Side-chain changes in a nanobody against a DUF1127 domain protein

The binder covers a mostly helical surface of a DUF1127 domain-containing protein from Rhodobacterales, where nonpolar side chains lie among charged ones. It is a nanobody (VHH) of 114 residues, numbered sequentially along the chain, as is the target. None of these binders was made or assayed, so all structures and binding effects are predictions.

Target sequence: MAITRSNSGLDAVFDAGRTFFNQKMDHMRRAQAKRRVYRATYHEFSVLTDRDLKDLGIPRSNIKRLAMEAAYGC

Starting binder: QVQLVESGGGLVQAGGSLRLSCAASGSDLSIGYYGWYRQAPGKQRELVAAINFFGTTSYADSVKGRFTLSRDNAKNTVYLQMNSLKPEDTAVYYCNVGGKDGYWGQGTQVTVSS

Predicted starting complex, target first:
Amino acid sequence: MAITRSNSGLDAVFDAGRTFFNQKMDHMRRAQAKRRVYRATYHEFSVLTDRDLKDLGIPRSNIKRLAMEAAYGC
Amino acid sequence: QVQLVESGGGLVQAGGSLRLSCAASGSDLSIGYYGWYRQAPGKQRELVAAINFFGTTSYADSVKGRFTLSRDNAKNTVYLQMNSLKPEDTAVYYCNVGGKDGYWGQGTQVTVSS
Repeated sequence: MAITRSNSGLDAVFDAGRTFFNQKMDHMRRAQAKRRVYRATYHEFSVLTDRDLKDLGIPRSNIKRLAMEAAYGC
Repeated sequence: QVQLVESGGGLVQAGGSLRLSCAASGSDLSIGYYGWYRQAPGKQRELVAAINFFGTTSYADSVKGRFTLSRDNAKNTVYLQMNSLKPEDTAVYYCNVGGKDGYWGQGTQVTVSS
């Protein structure tokens, strides 16, 4: 009696598990990317001179809010 | 070491458009900050547009709505699209990378005639 090997059901279960893990990892990578946008934007505006900030109409006190808006939209 | 090459300047009539380019080359390909400064005769150099590593832009009030800064990270190039040009926009335009203590281009002349 030959044992017929069917991988479609087990492969589908393993594929679903890999897909779920990859989606969770992608979500975490996107969250890290937003944090990098925040830190870079905050740092880059913070090292501008007071005159450069004045030219752009950006008070130094607003840099944190601008970095939040750039990274998270809020 | 970073080298900056500006191009796209010239003479244009008021209401016209120009597109400036700043191509960066060197050992650091992921440059964070680009700024476009300009200096008109008898005036101090001023920052008119800036873009960070992630594409966030800021503009001086005098150019908002008329100038658009964009970057192409694959080519290490930023573009300043200047529309509705006015004689007041006449200046030498300088590209900058890395802020005041970073690297500067040689400048490109923009002249807007009435």

In the starting model, the binder's CDR2 loop lies across the target's helices. F54 rests against target R36, V37 and A40, N52 hydrogen-bonds to T41 and E44, T56 meets A70, and S58 meets L56. From CDR1, Y33 reaches target L48. The framework also takes part: Y37 hydrogen-bonds to target D52, Q44 to R51, and the backbone of L47 to D55, while the L47 side chain lies against D52 and L56. Binder E46 sits near the like-charged target D55. Each variant is built on the running best, initially this design, and compared with it.

G99D, in CDR3, ranks worse. The glycine has no stable contact with the target, and with aspartate the binder cannot be placed reliably. A new negative charge near target D52 may be unwelcome, or the loop may need glycine's flexibility.

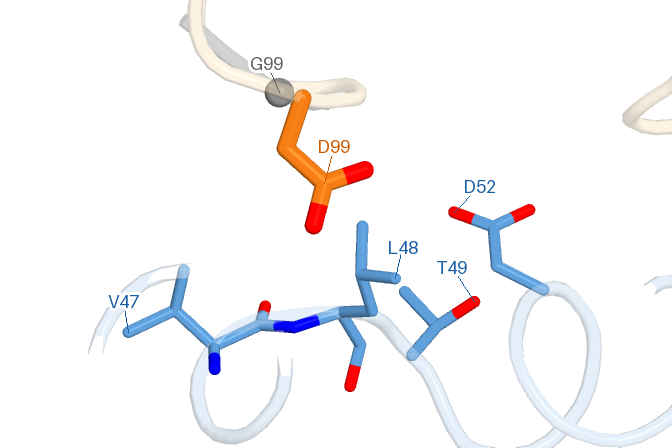
G99D overlaid on the earlier pose near target V47, L48, T49 and D52, with the old side chain gray, the new one orange and target residues blue. Throughout, dashed lines are the polar contacts of just the one model drawn; some don't hold up in repeat predictions, and the text doesn't count them.

D101G, also in CDR3, is predicted to be neutral. The aspartate makes no lasting contact, so there may be little to lose, although the variant's pose is uncertain. The change is not kept.

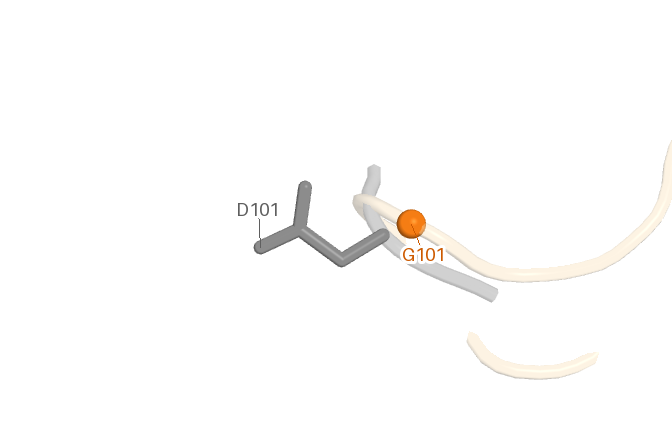
D101G, with no target residue close enough to be drawn.

With F54H in CDR2, predicted binding is weaker. Phenylalanine covers target V37, A40 and part of R36, whereas the histidine variant has no dependable pose. Its smaller, more polar ring is probably a poorer cover for this largely nonpolar patch.

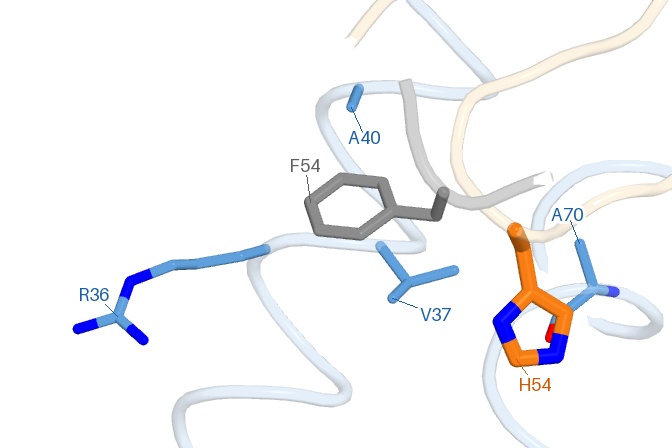
F54H beside target R36, V37, A40 and A70.

The predicted effect of N52L, in the same loop, is negative. Asparagine hydrogen-bonds to target T41 and E44, and with leucine the binding mode becomes unclear. Leucine is similar in size but cannot form those bonds, and it may offer too little in exchange.

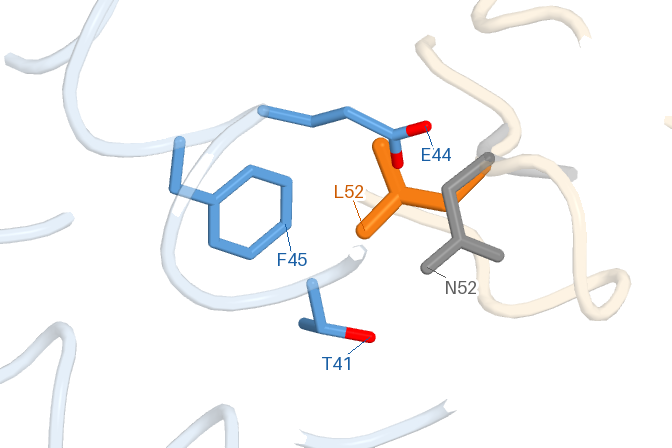
N52L overlaid on the earlier pose, with target T41, E44 and F45.

F53H, also in CDR2, leaves predicted affinity about the same. The phenylalanine only grazes target E44, which suggests that its ring contributes little. The histidine variant cannot be positioned with confidence, and the starting design remains the running best.

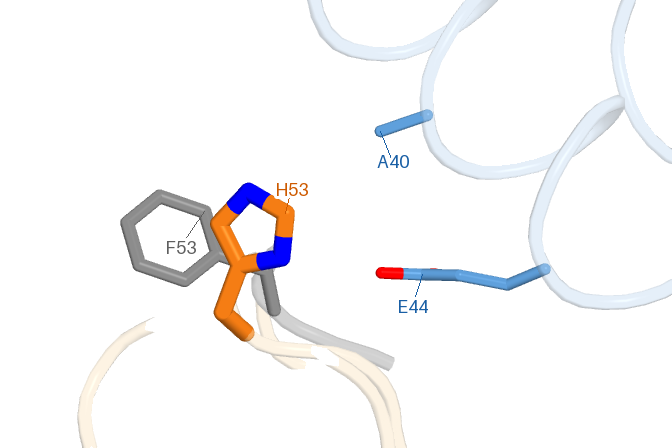
F53H near target A40 and E44.

K100G, in CDR3, is predicted to be neutral. Lysine brushes target T49, and glycine makes no steady contact. So marginal a touch appears to be worth little in this design, and the lysine stays.

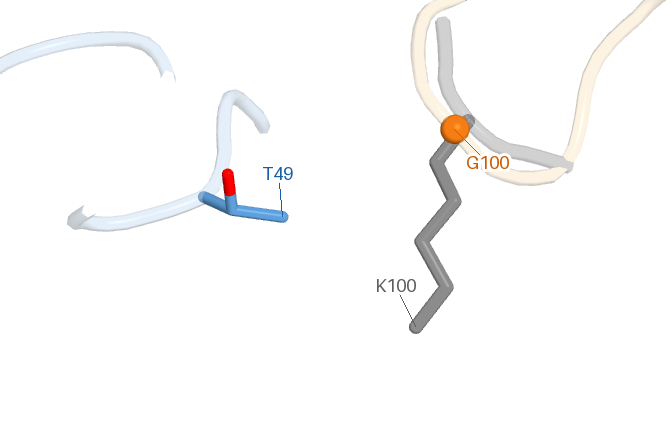
K100G next to target T49.

T56D, in CDR2, is predicted to be deleterious. Threonine sits against target A70, while the aspartate variant finds no well-defined pose. A carboxylate is costly to strip of water, and the methyl group of an alanine offers it no compensation, which could explain the loss.

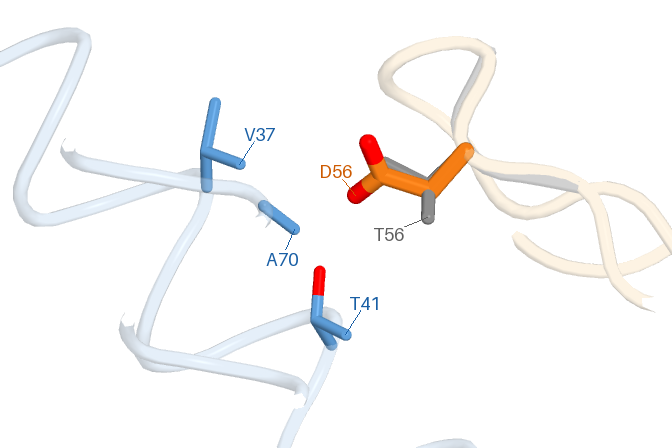
T56D overlaid on the earlier pose, with target V37, T41 and A70.

Predicted affinity falls with G32Y in CDR1. Glycine lies just within reach of target E44, and the tyrosine variant's placement is unreliable. The large ring may crowd the loop, or the backbone may need a shape that glycine adopts more easily.

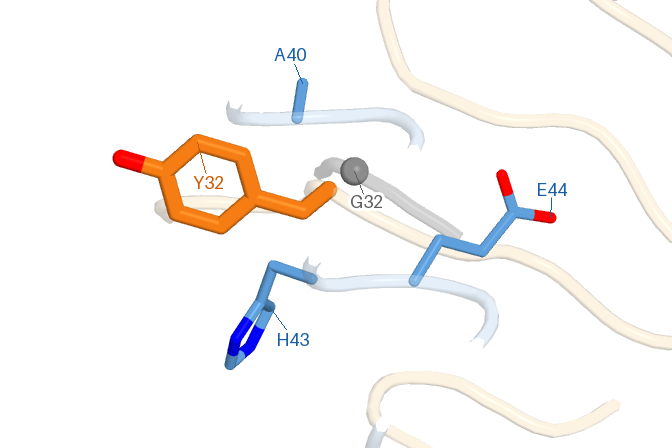
G32Y near target A40, H43 and E44.

F53T ranks better and becomes the running best. Threonine, like the phenylalanine before it, makes only glancing contact with target E44, and binder S58 loses its contact with target L56. These contacts do not explain the gain, though a small polar side chain may suit the edge of the interface beside a glutamate.

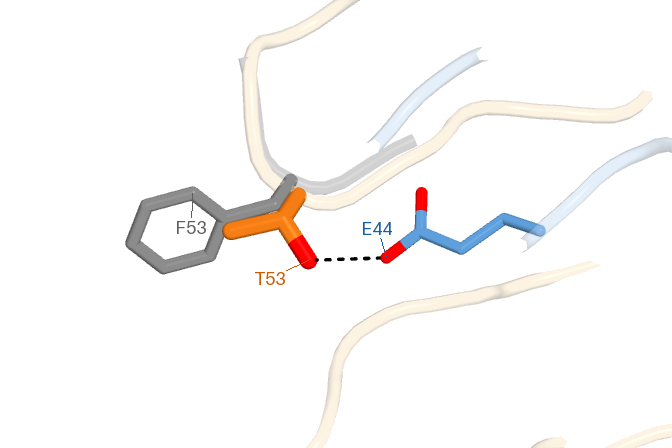
F53T beside target E44.

With F54L, predicted binding is much weaker. The phenylalanine's contacts with target R36, V37 and A40 give way to an uncertain pose. Leucine is hydrophobic too, so nonpolar character alone seems insufficient. Taken with the histidine result, this points to a need for a broad, flat, nonpolar ring.

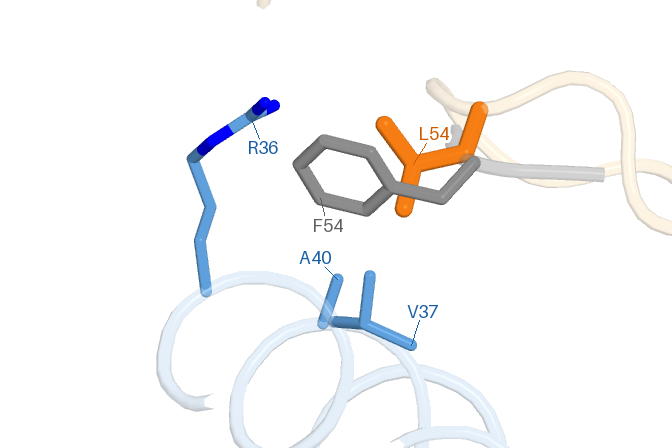
F54L with target R36, V37 and A40.

The predicted effect of T56A is negative. Threonine fits against target A70, but alanine scarcely reaches it. Trimming the branched side chain to a methyl group probably leaves space unfilled between the two proteins.

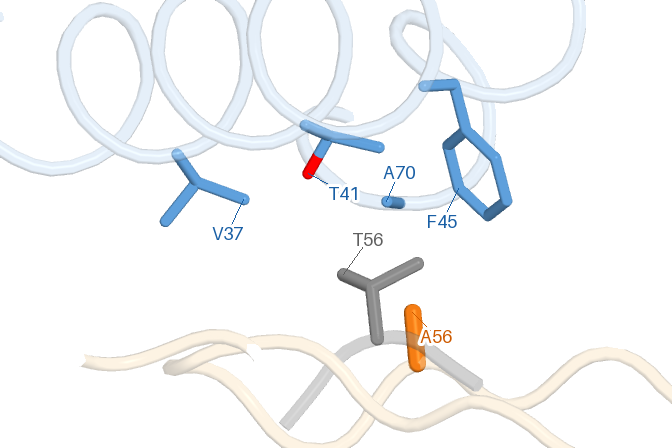
T56A among target V37, T41, F45 and A70.

G32T ranks worse. Glycine's faint contact with target E44 disappears, and threonine establishes no steady one of its own. Since a modest side chain fares poorly here as well as a large one, the loop may depend on glycine's backbone freedom.

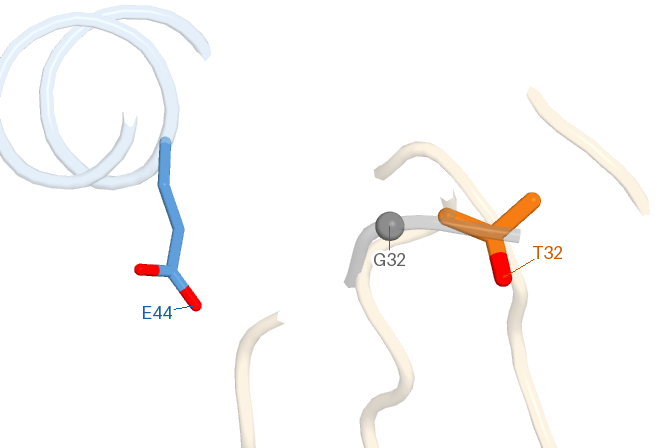
G32T near target E44.

Y59I, at the end of CDR2, is predicted to be deleterious. Both residues only skim target L56, and binder L47 even gains a contact with target L48. The interface does not account for the decline; the tyrosine may matter more to the nanobody's own structure.

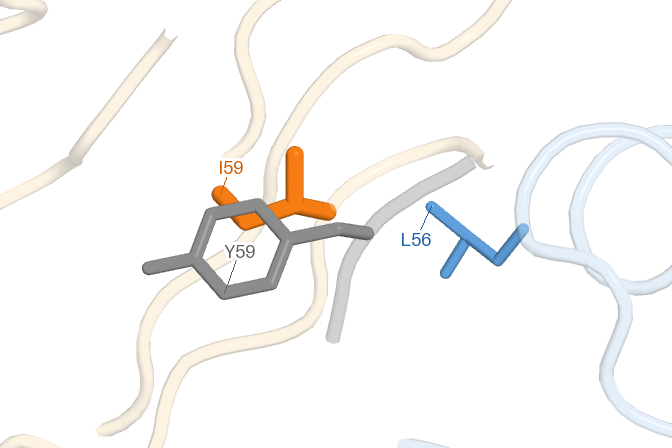
Y59I beside target L56.

Predicted affinity rises sharply with T56V, which joins F53T in the running best. Valine keeps the contact with target A70, and binder K100 now settles against target T49. Valine has nearly the shape of threonine, with a methyl group in place of the hydroxyl. The likely benefit is that it fills the same space without burying a polar group, which also fits the losses with charged aspartate and short alanine.

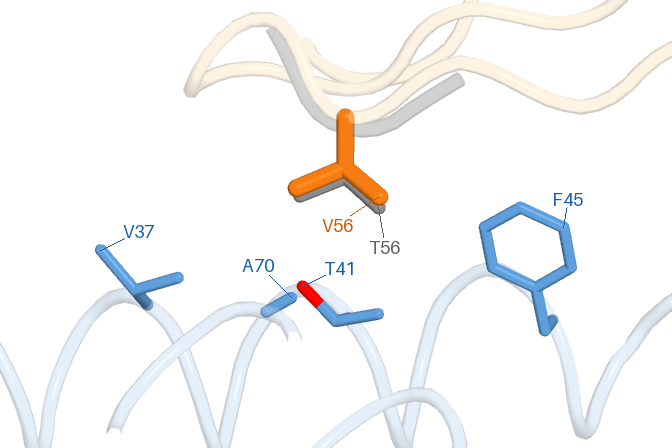
T56V among target V37, T41, F45 and A70.

With Y33W in CDR1, predicted binding is weaker. Tyrosine lies against target E44 and L48 in the running best, and tryptophan does the same. However, a hydrogen bond that binder T53 by now makes to target E44 is lost. The bulkier ring reaches nothing new and may disturb the arrangement around that glutamate.

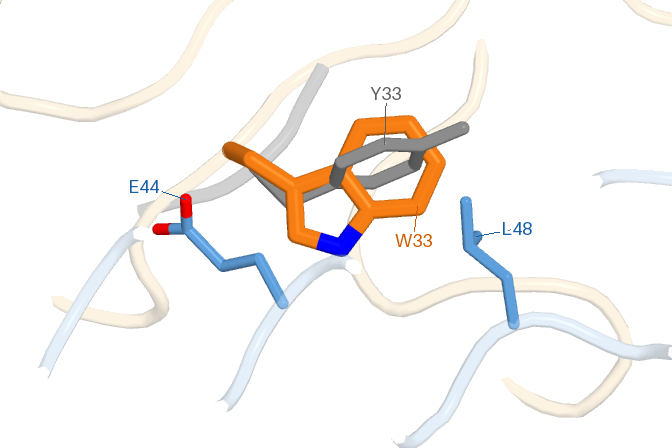
Y33W with target E44 and L48.

G32Y, now on the background of F53T+T56V, again ranks worse. Tyrosine has no stable target contact to replace glycine's light touch on E44. Binder N52 gains some packing against target E44, but binder T53 loses its hydrogen bond to it. A side chain at 32 seems to unsettle its neighbors without contributing anything itself.

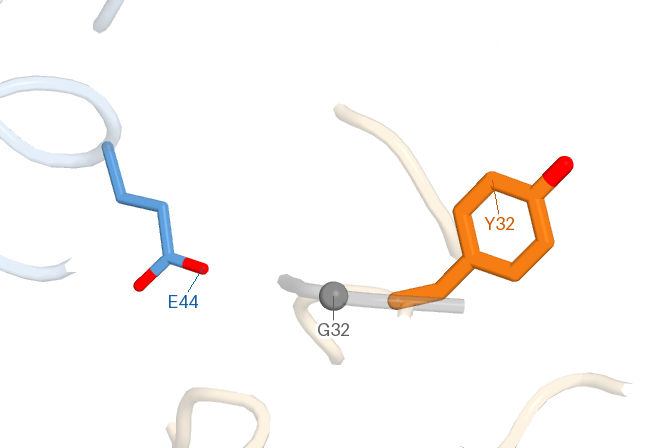
G32Y near target E44.

The predicted effect of N52K is strongly negative. Asparagine's hydrogen bonds to target T41 and E44 are removed, and no trustworthy pose emerges. A lysine might be expected to pair with E44, but this position also lies near target F45, and a long, charged side chain may be hard to accommodate there.

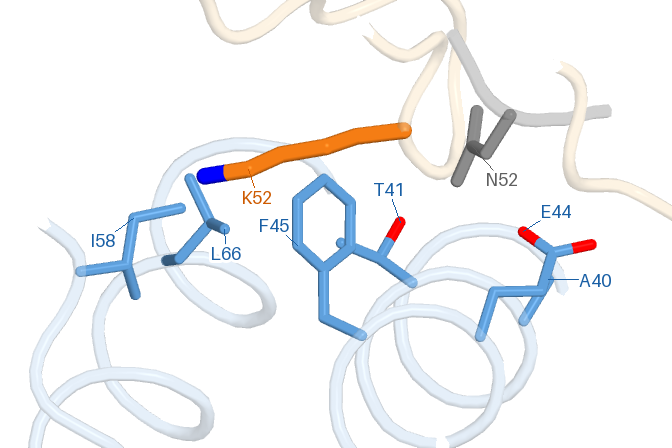
N52K overlaid on the earlier pose, with target A40, T41, E44, F45, I58 and L66.

Y33L is predicted to be beneficial and is carried into the running best. Leucine retains tyrosine's contacts with target E44 and L48 and adds F45. Elsewhere, binder L47 gains contact with target L48, N52 with F45, and V56 with T41. Binder E46 is no longer close to the like-charged target D55, although binder S58 gives up a contact it had formed with target F45. The smaller side chain plausibly lets the surfaces fit more closely, consistent with the loss seen with tryptophan.

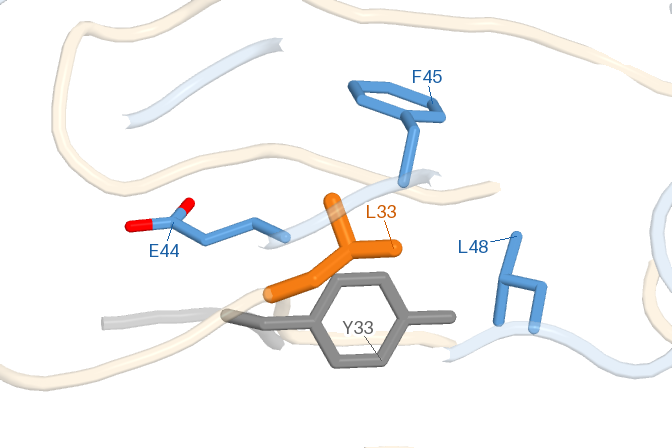
Y33L with target E44, F45 and L48.

N52F is predicted to be neutral and is not kept. In the running best, asparagine hydrogen-bonds to target T41 and touches F45; phenylalanine gives up the bond and lies against E44 and F45. Contacts from binder L33 to target F45, Q44 to R51, and L47 to L48 are also lost. The ring's packing may roughly repay these losses, so a hydrogen bond from position 52 does not appear indispensable on this background.

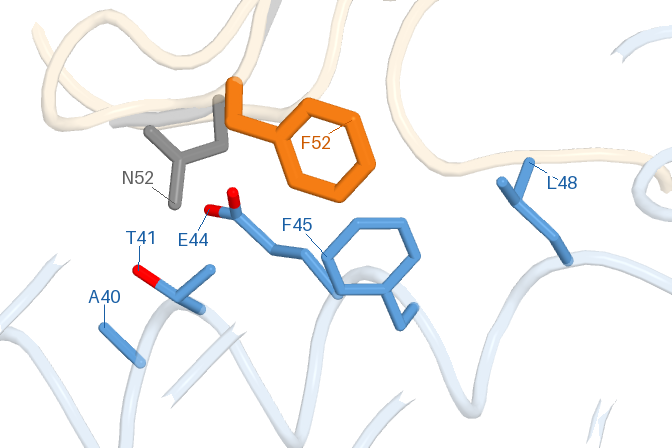
N52F among target A40, T41, E44, F45 and L48.

The best design overall is Y33L+F53T+T56V. It ranks far better than the start, and its interface is modelled with confidence.

Final binder: QVQLVESGGGLVQAGGSLRLSCAASGSDLSIGLYGWYRQAPGKQRELVAAINTFGVTSYADSVKGRFTLSRDNAKNTVYLQMNSLKPEDTAVYYCNVGGKDGYWGQGTQVTVSS

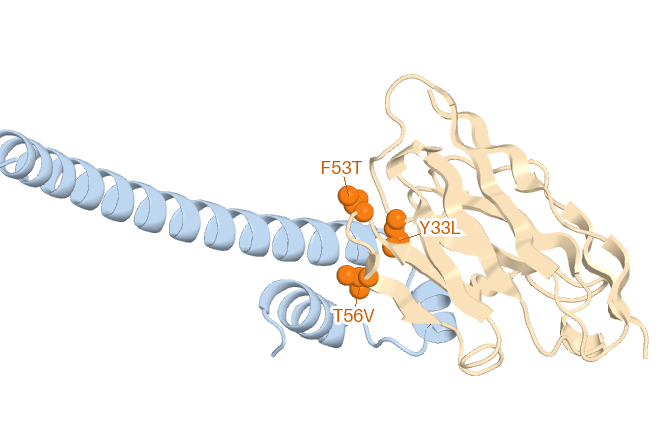
The final complex, with the target pale blue, the binder pale orange and the side chains that differ from the start as orange spheres.

For this target, the predictions favor well-fitted nonpolar side chains on the helical surface. Binder position 54 does best with phenylalanine over target R36, V37 and A40. Position 56, the site of the largest predicted gain, favors valine against target T41, F45 and A70. Position 33 prefers leucine to a large aromatic against target E44, F45 and L48.

Polar contacts complete the modelled interface. Binder T53 hydrogen-bonds to target E44 through both backbone and side chain, and N52 bonds to target T41, though phenylalanine at 52 ranks about as well. Binder K100 touches target T49, but removing its side chain made little difference in the starting design. Framework Y37, Q44 and L47 engage target R51, D52, D55, L48 and L56; they were never varied, so their preferences remain unknown.

The predictions argue against replacing the binder's G32, putting aspartate at 56 or 99, or putting lysine or leucine at 52. They also disfavor histidine or leucine at 54, alanine at 56, tryptophan at 33 and isoleucine at 59. Across these positions, a side chain's size and shape appear to matter as much as its polarity.